# Nanobody design against ribosomal protein bL21

The target is large ribosomal subunit protein bL21 from unclassified Candidatus Saccharibacteria.

Target sequence: MADKTTKKAVIATGGKQYLVSEGETLLVELLTPAKDASFEALMVIDGDNVTVGAPIVEGVKVTADITEQVVKADKITAIRYKAKKRVHKTKGHRQRHTQIKITKIS

Starting nanobody (VHH), numbered sequentially rather than by an antibody scheme: QVQLQESGGGLVQAGGSLRLSCAVSGITDNNWFAYWYRQAPGKQRELVAIILSNGQTDYADSAKGRFTISRDNTKNTVYLQMDNLKPEDTAVYYCNAVWLGRQYWGQGTQVTVSS

This is the structural model for those sequences.
Amino acid sequence: MADKTTKKAVIATGGKQYLVSEGETLLVELLTPAKDASFEALMVIDGDNVTVGAPIVEGVKVTADITEQVVKADKITAIRYKAKKRVHKTKGHRQRHTQIKITKIS
Amino acid sequence: QVQLQESGGGLVQAGGSLRLSCAVSGITDNNWFAYWYRQAPGKQRELVAIILSNGQTDYADSAKGRFTISRDNTKNTVYLQMDNLKPEDTAVYYCNAVWLGRQYWGQGTQVTVSS
């Protein structure tokens, strides 16, 4: 059984940063359609060992499966936009995310 | 030019508290992350706490439950609140920031916890 707190990484995608562990499922800004994703690491935390990139940590990749390509944001926000004029508001598109599961921090 | 300046270190008795500050100058947006590490004489440095630009935090096991990292983006300052200090917390504490793919660091502040 893998210890999900043994190795962590900071990744950046879609203008945001995420602290991730192997096996973690998280939402990120919408990604290009694919079955998987790979990210450079800005920082790797491996127990007591911390490696910070300049700008990336060389030789380290963060891989993930794309488990759901498009996850819609909460509907309450979309309803508010509908009330402003007509039902064609698209706030939901700007809040769409991709669900990923971190498979390896090498 | 980006510069980091730590302050708030000093001598405190076991069980006491200190608040470290890290003032970051020369950064013009909020898209940076920061962390504290510490190094005691003869020991390897260790990560203490990290805070991302979105406010997400994480802590070393030795700090969890006793230390709190925070940031004030209006002052570009990172804080480390250290409560229930123990002699093993004695070290030089360093603040680091990562912005636009570059790392910046301060000179460190000494924390000494006496029994």
């Amino acid at each position: 059984m893998a210890d999900k707190t043994t190795k962590k990484a900071v990744i950046a995608t879609g203008g945001k940063q995420y602290l991730v562990s192997e096996g973690e499922t998280l939402l990120v800004e919408l990604l290009t359609p694919a079955k998987d994703a790979s990210f450079e690491a800005l920082m790797v935390i491996d127990g007591d060992n911390v490696t910070v990139g300049a700008p990336i940590v060389e030789g380290v990749k963060v891989t993930a499966d794309i488990t759901e390509q498009v996850v819609k944001a909460d509907k309450i926000t979309a309803i508010r936009y509908k009330a402003k004029k007509r039902v064609h508001k698209t706030k939901g598109h700007r809040q769409r995310h991709t669900q990923i599961k971190i498979t390896k921090i090498s | 030019q980006v510069q980091l300046q730590e302050s708030g270190g000093g001598l405190v008795q076991a069980g006491g508290s200190l608040r470290l500050s890290c003032a970051v100058s020369g950064i013009t947006d909020n898209n940076w992350f920061a962390y504290w590490y510490r190094q005691a004489p003869g020991k390897q440095r260790e990560l203490v706490a990290i805070i991302l630009s979105n406010g997400q935090t994480d802590y070393a096991d030795s700090a969890k439950g006793r230390f709190t990292i925070s940031r004030d983006n209006t002052k570009n300052t990172v804080y480390l609140q250290m409560d229930n200090l123990k002699p093993e917390d004695t070290a030089v504490y360093y603040c680091n920031a990562v912005w636009l793919g570059r790392q910046y660091w301060g000179q460190g502040t000494q924390v000494t916890v006496s029994s």

All structures and binding effects described here are computed predictions, and none has been measured.

Round 1. L52S+N54W+D58N, all in CDR2, is predicted to be strongly deleterious. In the parent sequence, binder L52 rests against target V10, Q17, Y18 and L19, binder N54 grazes target Q17, and binder D58 forms a salt bridge with target K8. The variant has no reliable modelled pose, so its contacts are unknown. Serine removes much of a hydrophobic side chain and asparagine removes a charge, either of which could be costly, but neither effect can be separated from that of the added tryptophan. The starting design remains the parent sequence.

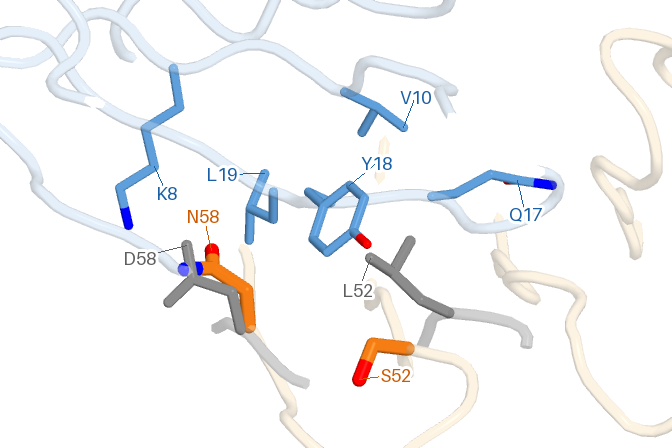
Binder edits D58N and L52S near target K8, V10, Q17, Y18 and L19, with old side chains in gray, new ones in orange and target residues in blue. Only one of the repeated predictions is pictured each time, with dashes for its possible hydrogen bonds; the description keeps to bonds found in a majority of the models.

Round 2. F33W+Y35G+N54D ranks far lower than the parent sequence and is dropped. Two CDR1 rings cover a largely hydrophobic part of the target's strands: binder F33 meets target V10, Q17, L42 and M43, and binder Y35 meets target M43 and V52. The edited nanobody cannot be placed with confidence. Tryptophan may crowd the first site while glycine leaves the second uncovered, and the new charge at binder position 54 may also contribute.

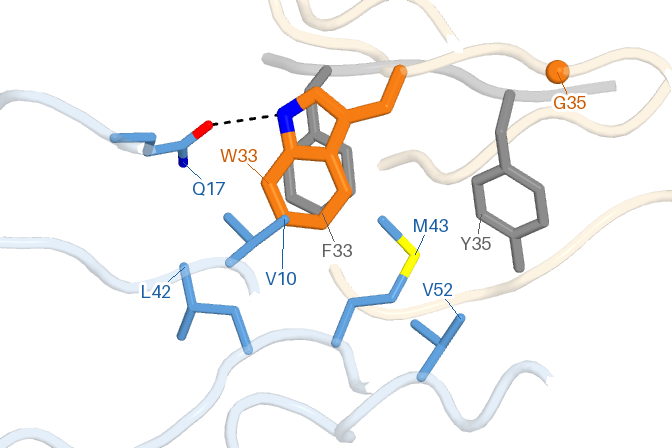
Binder edits F33W and Y35G beside target V10, Q17, L42, M43 and V52.

Round 3. With N31P+F33L+Q56N, predicted affinity decreases, and the edits are not kept. In the parent sequence, binder N31 brushes target G15 and Q17, and binder Q56 hydrogen-bonds to the backbone of target L19. The new binding geometry is uncertain. Proline could constrain CDR1, leucine could fill the F33 site less well, and the shorter asparagine could fall short of the target backbone.

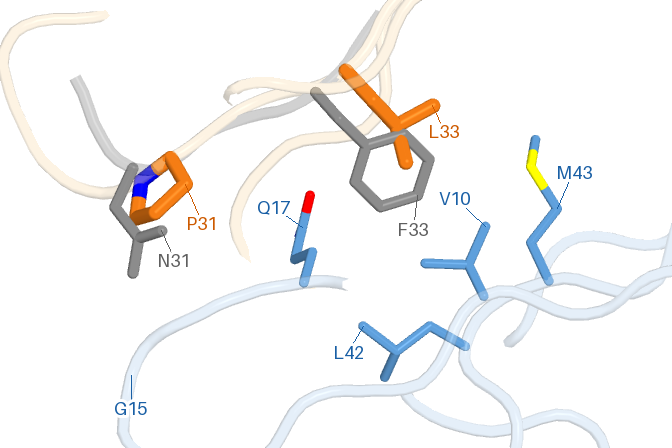
Binder edits F33L and N31P with target V10, G15, Q17, L42 and M43.

Round 4. G101M in CDR3 is predicted to be neutral. The glycine only skims the target loop at G53, A54 and P55, whereas methionine lies against target L42 and P55. The added hydrophobic contact brings no clear advantage, perhaps because ordering a flexible side chain offsets what is gained by burying it. The parent sequence keeps G101.

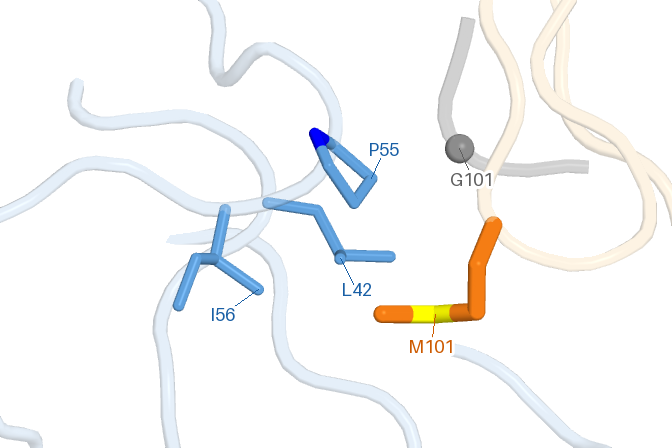
Binder edit G101M near target L42, P55 and I56.

Round 5. D58R is computed to be unfavorable and is discarded. The aspartate pairs with target K8 and also lies against target L19, while the arginine variant yields no dependable pose. The likely explanation is that reversing the charge removes the salt bridge and brings a larger, positive side chain toward the positive lysine.

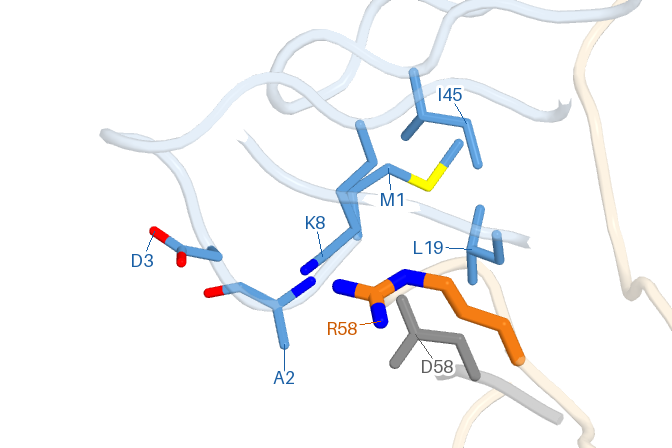
Binder edit D58R among target M1, A2, D3, K8, L19 and I45.

Round 6. Y35W is predicted to be beneficial and joins the parent sequence. Tryptophan contacts the same target residues as tyrosine, M43 and V52, and its broader ring system probably covers these nonpolar side chains more fully. Elsewhere, binder N54 gains a hydrogen bond to the backbone of target Q17, so a small adjustment in how the nanobody sits may contribute as well.

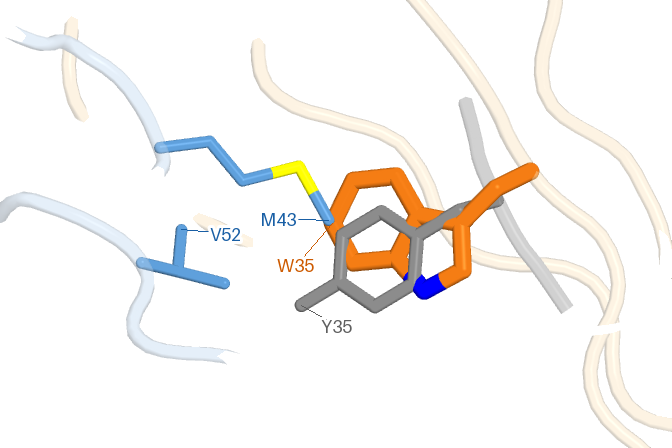
Binder edit Y35W beside target M43 and V52.

Round 7. I50G+N54Q+V98L is predicted to destabilize the complex greatly, and the parent sequence stands. Before the edits, binder I50 sits against target M43, binder N54 bonds to the backbone of target Q17, and binder V98 just reaches target V52. No trustworthy arrangement emerges for the variant. Removing the isoleucine side chain plausibly opens a gap beside the target methionine, although the two lengthened side chains could also be responsible.

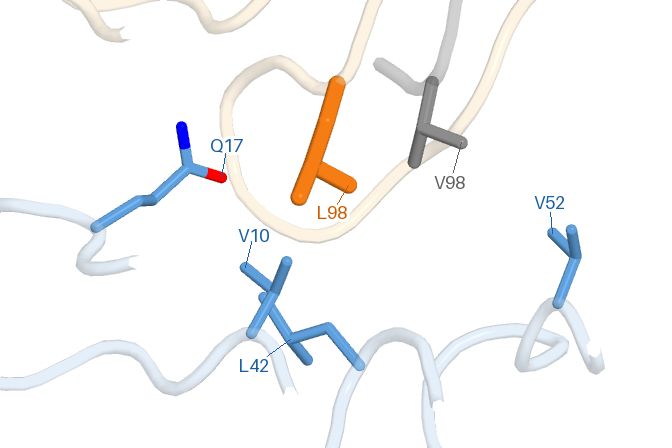
Binder edit V98L with target V10, Q17, L42 and V52.

Round 8. D58E ranks far lower and is not carried forward. Glutamate preserves both the salt bridge to target K8 and the contact with target L19, and it adds packing against the lysine, so the contacts do not explain the loss. The extra methylene may force a strained geometry. Taken with D58R, this suggests that side-chain length matters here and that a negative charge alone is not enough.

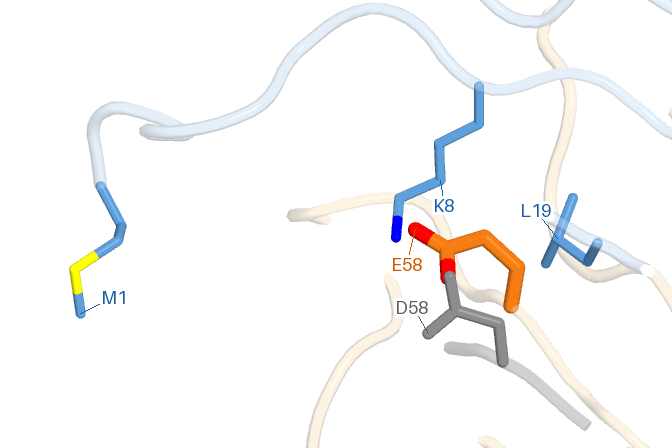
Binder edit D58E near target M1, K8 and L19.

Round 9. Predicted affinity decreases sharply with N31Y+W32D+F33L, which is set aside. In the parent sequence, binder N31 hydrogen-bonds to target Q17, binder W32 lightly touches the same residue, and binder F33 sits among target V10, Q17, L42 and M43. The variant's placement is unresolved. Replacing adjacent aromatic residues, one of them with a charged group, may alter the shape of CDR1 as well as its contact surface.

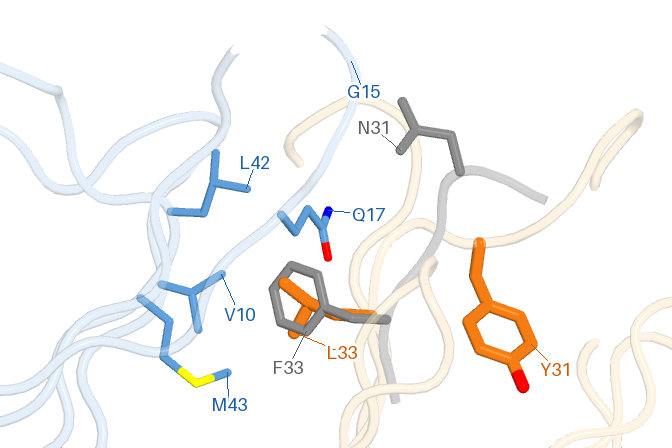
Binder edits F33L and N31Y beside target V10, G15, Q17, L42 and M43.

Round 10. W32V+I50H+S53N+D58Y is computed to be highly unfavorable and is dropped. With no reliable model of the new complex, only the old contacts offer clues. Tyrosine cannot reproduce the salt bridge to target K8, and histidine is a more polar neighbor for target M43 than isoleucine. Asparagine may also disturb the backbone and side-chain hydrogen bonds between binder S53 and target Q17. No single edit can be blamed.

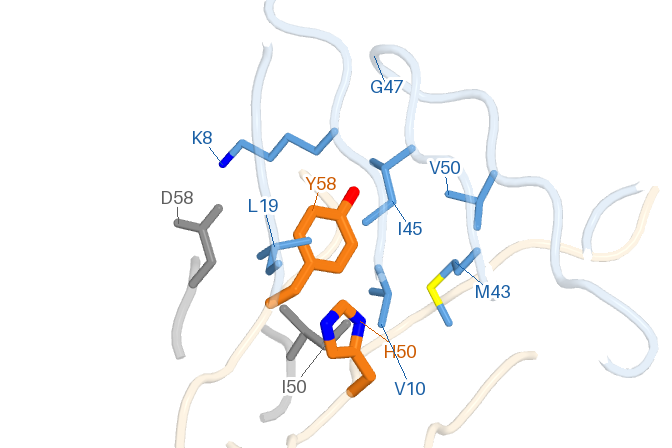
Binder edits D58Y and I50H with target residues including K8, V10, L19, M43 and I45.

Round 11. F33Y+W35V+Q56V+Q103I is predicted to be strongly deleterious, leaving the parent sequence unchanged. The variant's pose is too uncertain to assign contacts. Valine offers much less surface than binder W35 for covering target M43 and V52, and it lacks the amide with which binder Q56 bonds to the backbone of target L19. These are plausible costs, but the edits to binder F33 and to binder Q103, another neighbor of target V52, may add to them.

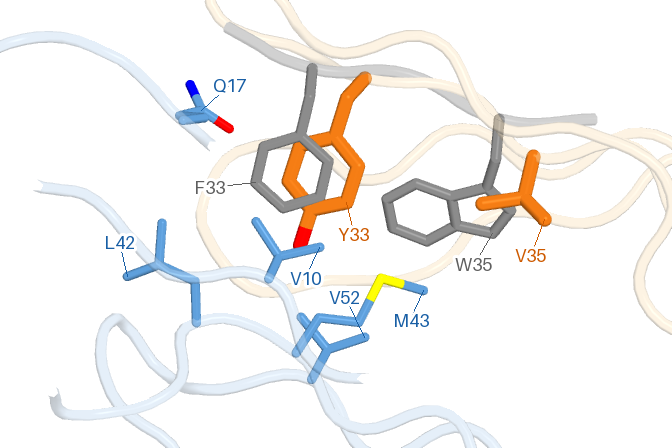
Binder edits F33Y and W35V near target V10, Q17, L42, M43 and V52.

Round 12. Q56E ranks lower, so glutamine stays. Glutamine both lies against target L19 and hydrogen-bonds to its backbone, whereas glutamate makes only glancing contact with target Y18 and L19. The hydrogen bond from binder N31 to target Q17 also disappears. In this parent sequence, exchanging the neutral amide for a carboxylate appears to loosen the polar contacts along that target strand.

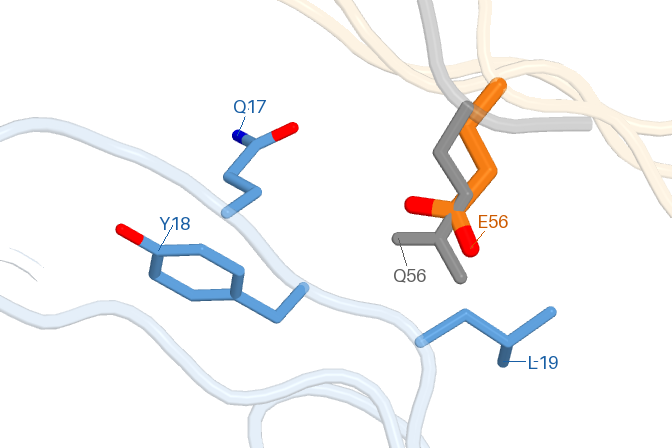
Binder edit Q56E alongside target Q17, Y18 and L19.

Round 13. F33Y is predicted to destabilize the complex and is not kept. Tyrosine retains contact with target Q17 and M43 but loses target V10 and L42. Binder framework residue E46 also comes close to target D48, which carries the same charge. The added hydroxyl probably fits poorly in this mostly nonpolar site and displaces the ring.

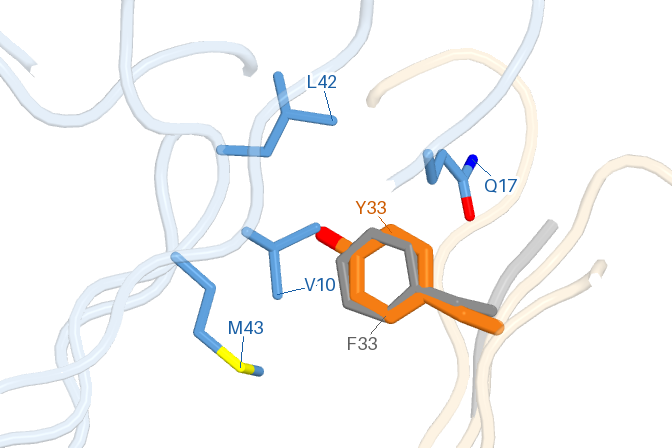
Binder edit F33Y among target V10, Q17, L42 and M43.

Round 14. N31Y+L52P+V98A is computed to be unfavorable and is discarded. Binder Y31 trades a hydrogen bond to target Q17 for packing against target G15, K16 and Q17. Binder P52 keeps only target L19, giving up V10, Q17 and Y18, while binder A98 stays marginal to target V52. Nearby, binder D58 gains packing with target K8, and binder Q56 loses its packing with target L19. The shrunken footprint at position 52 is a likely cause, though it is not tested alone.

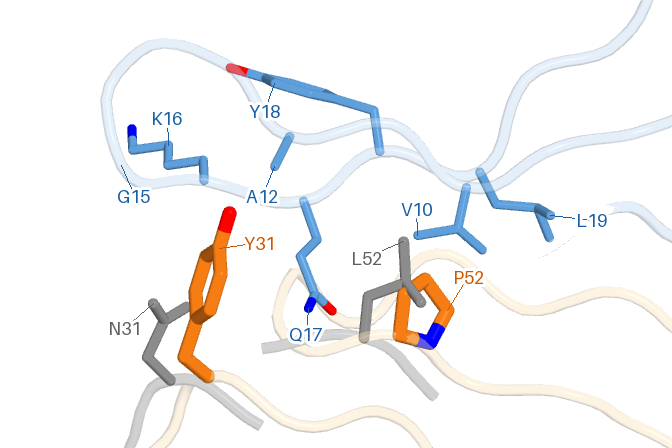
Binder edits L52P and N31Y with target V10, A12 and G15 through L19.

Round 15. With N30S+N31S+V98I, predicted affinity increases, and all three edits enter the parent sequence. Isoleucine settles against target V52, which valine scarcely reaches. Binder S31 still hydrogen-bonds to target Q17, now through its own backbone, and position 30 has no persistent target contact before or after. Binder N54 loses its bond to the backbone of target Q17. Fuller hydrophobic packing at position 98 could explain the gain, but the serines may share in it.

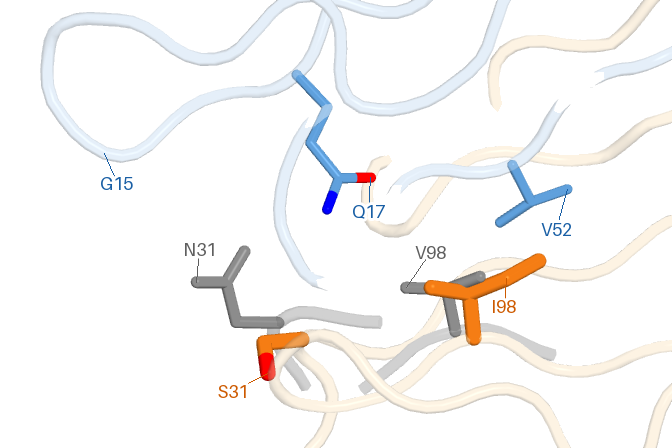
Binder edits N31S and V98I near target G15, Q17 and V52.

Round 16. S31N+W35Y+S53A ranks far lower and is dropped. Binder Y35 contacts target M43 and V52 but misses V50, which the tryptophan now reaches, and binder I98 loses its packing with target V52. Binder A53 gives up the serine's hydrogen bonds to target Q17. The restored N31 bonds to target Q17 and the backbone of target G15, apparently without compensating. The result agrees with the earlier preference for tryptophan, although it does not isolate that edit.

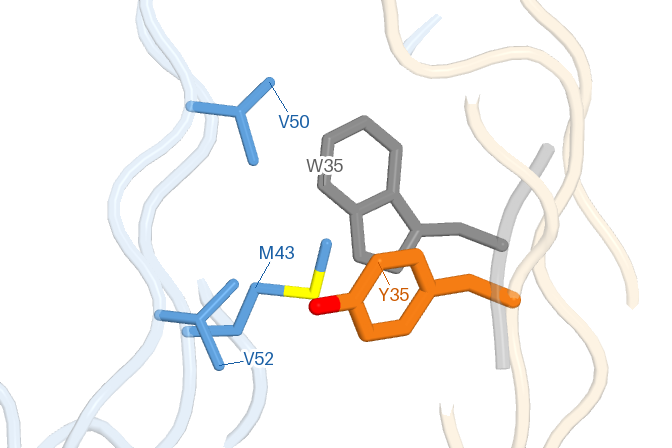
Binder edit W35Y beside target M43, V50 and V52.

Round 17. S53A alone is predicted to be deleterious, and the parent sequence is retained. Serine hydrogen-bonds to target Q17 through both its backbone and its hydroxyl, and alanine keeps only the backbone bond. The hydroxyl therefore seems useful with the rest of CDR2 as it stands. The loss is smaller than in round 16, suggesting that the reversions there carry a cost of their own.

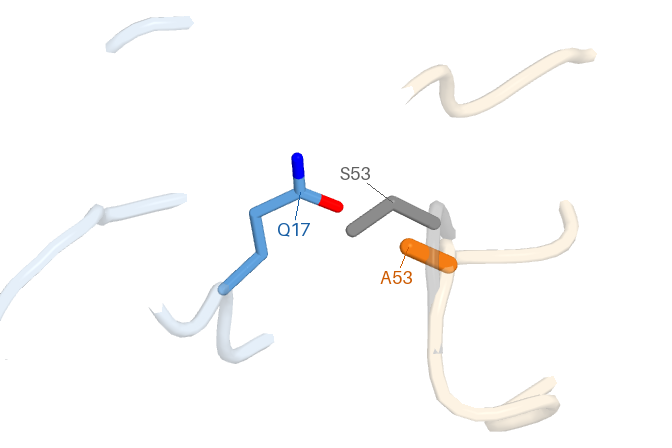
Binder edit S53A next to target Q17.

Round 18. N54G+Q56E+Y59L is predicted to be neutral and is not adopted. Glycine gives up a faint contact with target Q17, and neither residue at binder position 59 engages the target consistently. Unlike in round 12, binder E56 preserves the hydrogen bond to the backbone of target L19. Either glutamate is better tolerated in this sequence context or the accompanying edits offset its cost.

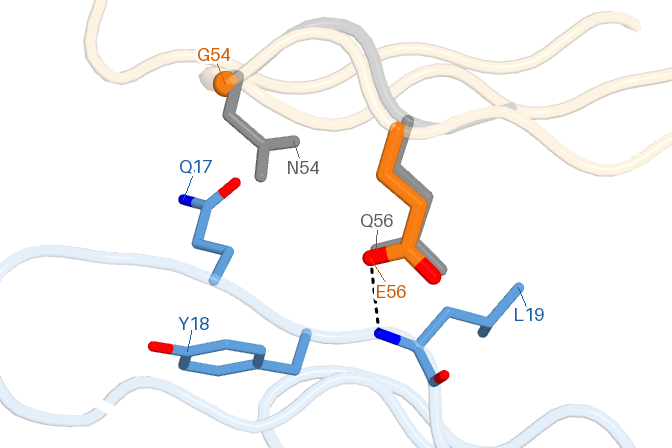
Binder edits Q56E and N54G near target Q17, Y18 and L19.

Round 19. S53A+N54G+Y59L+L100M is predicted to stabilize the complex and becomes the parent sequence. Binder A53 keeps only its backbone hydrogen bond to target Q17, and binder G54, L59 and M100 make no lasting target contact, so the contacts do not account for the gain. Since S53A alone ranks lower, the other edits appear to outweigh or remove its penalty. Glycine may let the CDR2 turn adopt a more comfortable conformation, but no variant isolates that effect.

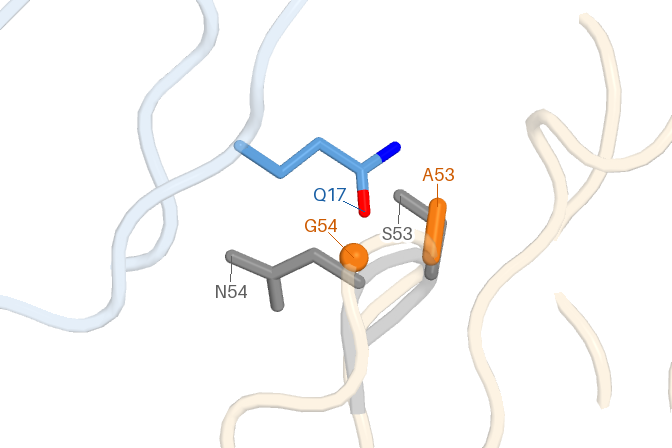
Binder edits S53A and N54G beside target Q17.

The best design overall is that of round 19, which carries N30S+N31S+Y35W+S53A+N54G+Y59L+V98I+L100M. It ranks far higher than the starting nanobody, and its interface is predicted with confidence.

Final sequence: QVQLQESGGGLVQAGGSLRLSCAVSGITDSSWFAWWYRQAPGKQRELVAIILAGGQTDLADSAKGRFTISRDNTKNTVYLQMDNLKPEDTAVYYCNAIWMGRQYWGQGTQVTVSS

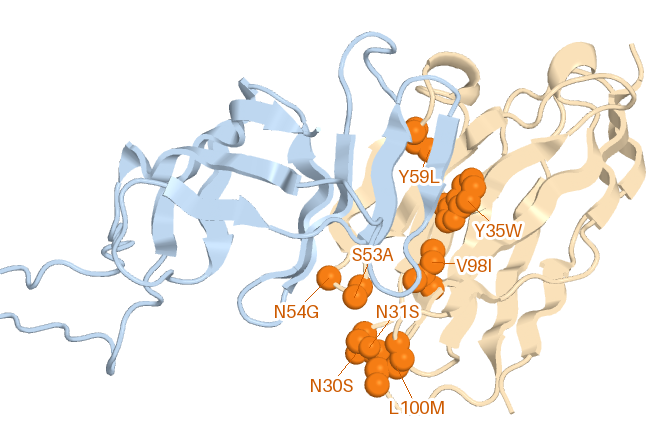
The whole final complex, with the target in pale blue, the binder in pale orange and the side chains that differ from the start as orange spheres.

Against this target, the predictions favor close hydrophobic coverage of the strand residues V10, L42, M43, I45, V50 and V52. Tryptophan at binder position 35, over target M43, V50 and V52, is the only edit predicted to be beneficial on its own. At binder position 33, phenylalanine is preferred to tyrosine. Binder L47, I50, L52, I98 and Q103 extend the packed surface, although their individual contributions are untested.

Along target Q17 to L19 and at target K8, the predictions favor well-placed polar groups. Binder position 58 is best served by aspartate, which pairs with the lysine and outranks both glutamate and arginine. Glutamine is the safer choice at position 56 for bonding to the backbone of target L19. Small residues at binder positions 31 and 53 engage target Q17 through their backbones, with A53 favored only in the company of G54, L59 and M100. In the final model the framework also takes part, with binder R45 bonding to the backbone of target V50 and binder D61 resting against target A2.

The predictions argue against lengthening or reversing the charge of binder D58, adding a hydroxyl to F33, and combinations that shrink the side chains at binder positions 33, 35, 50 or 52. Extra contact toward the target's P55 loop, as made by G101M, brings no computed advantage.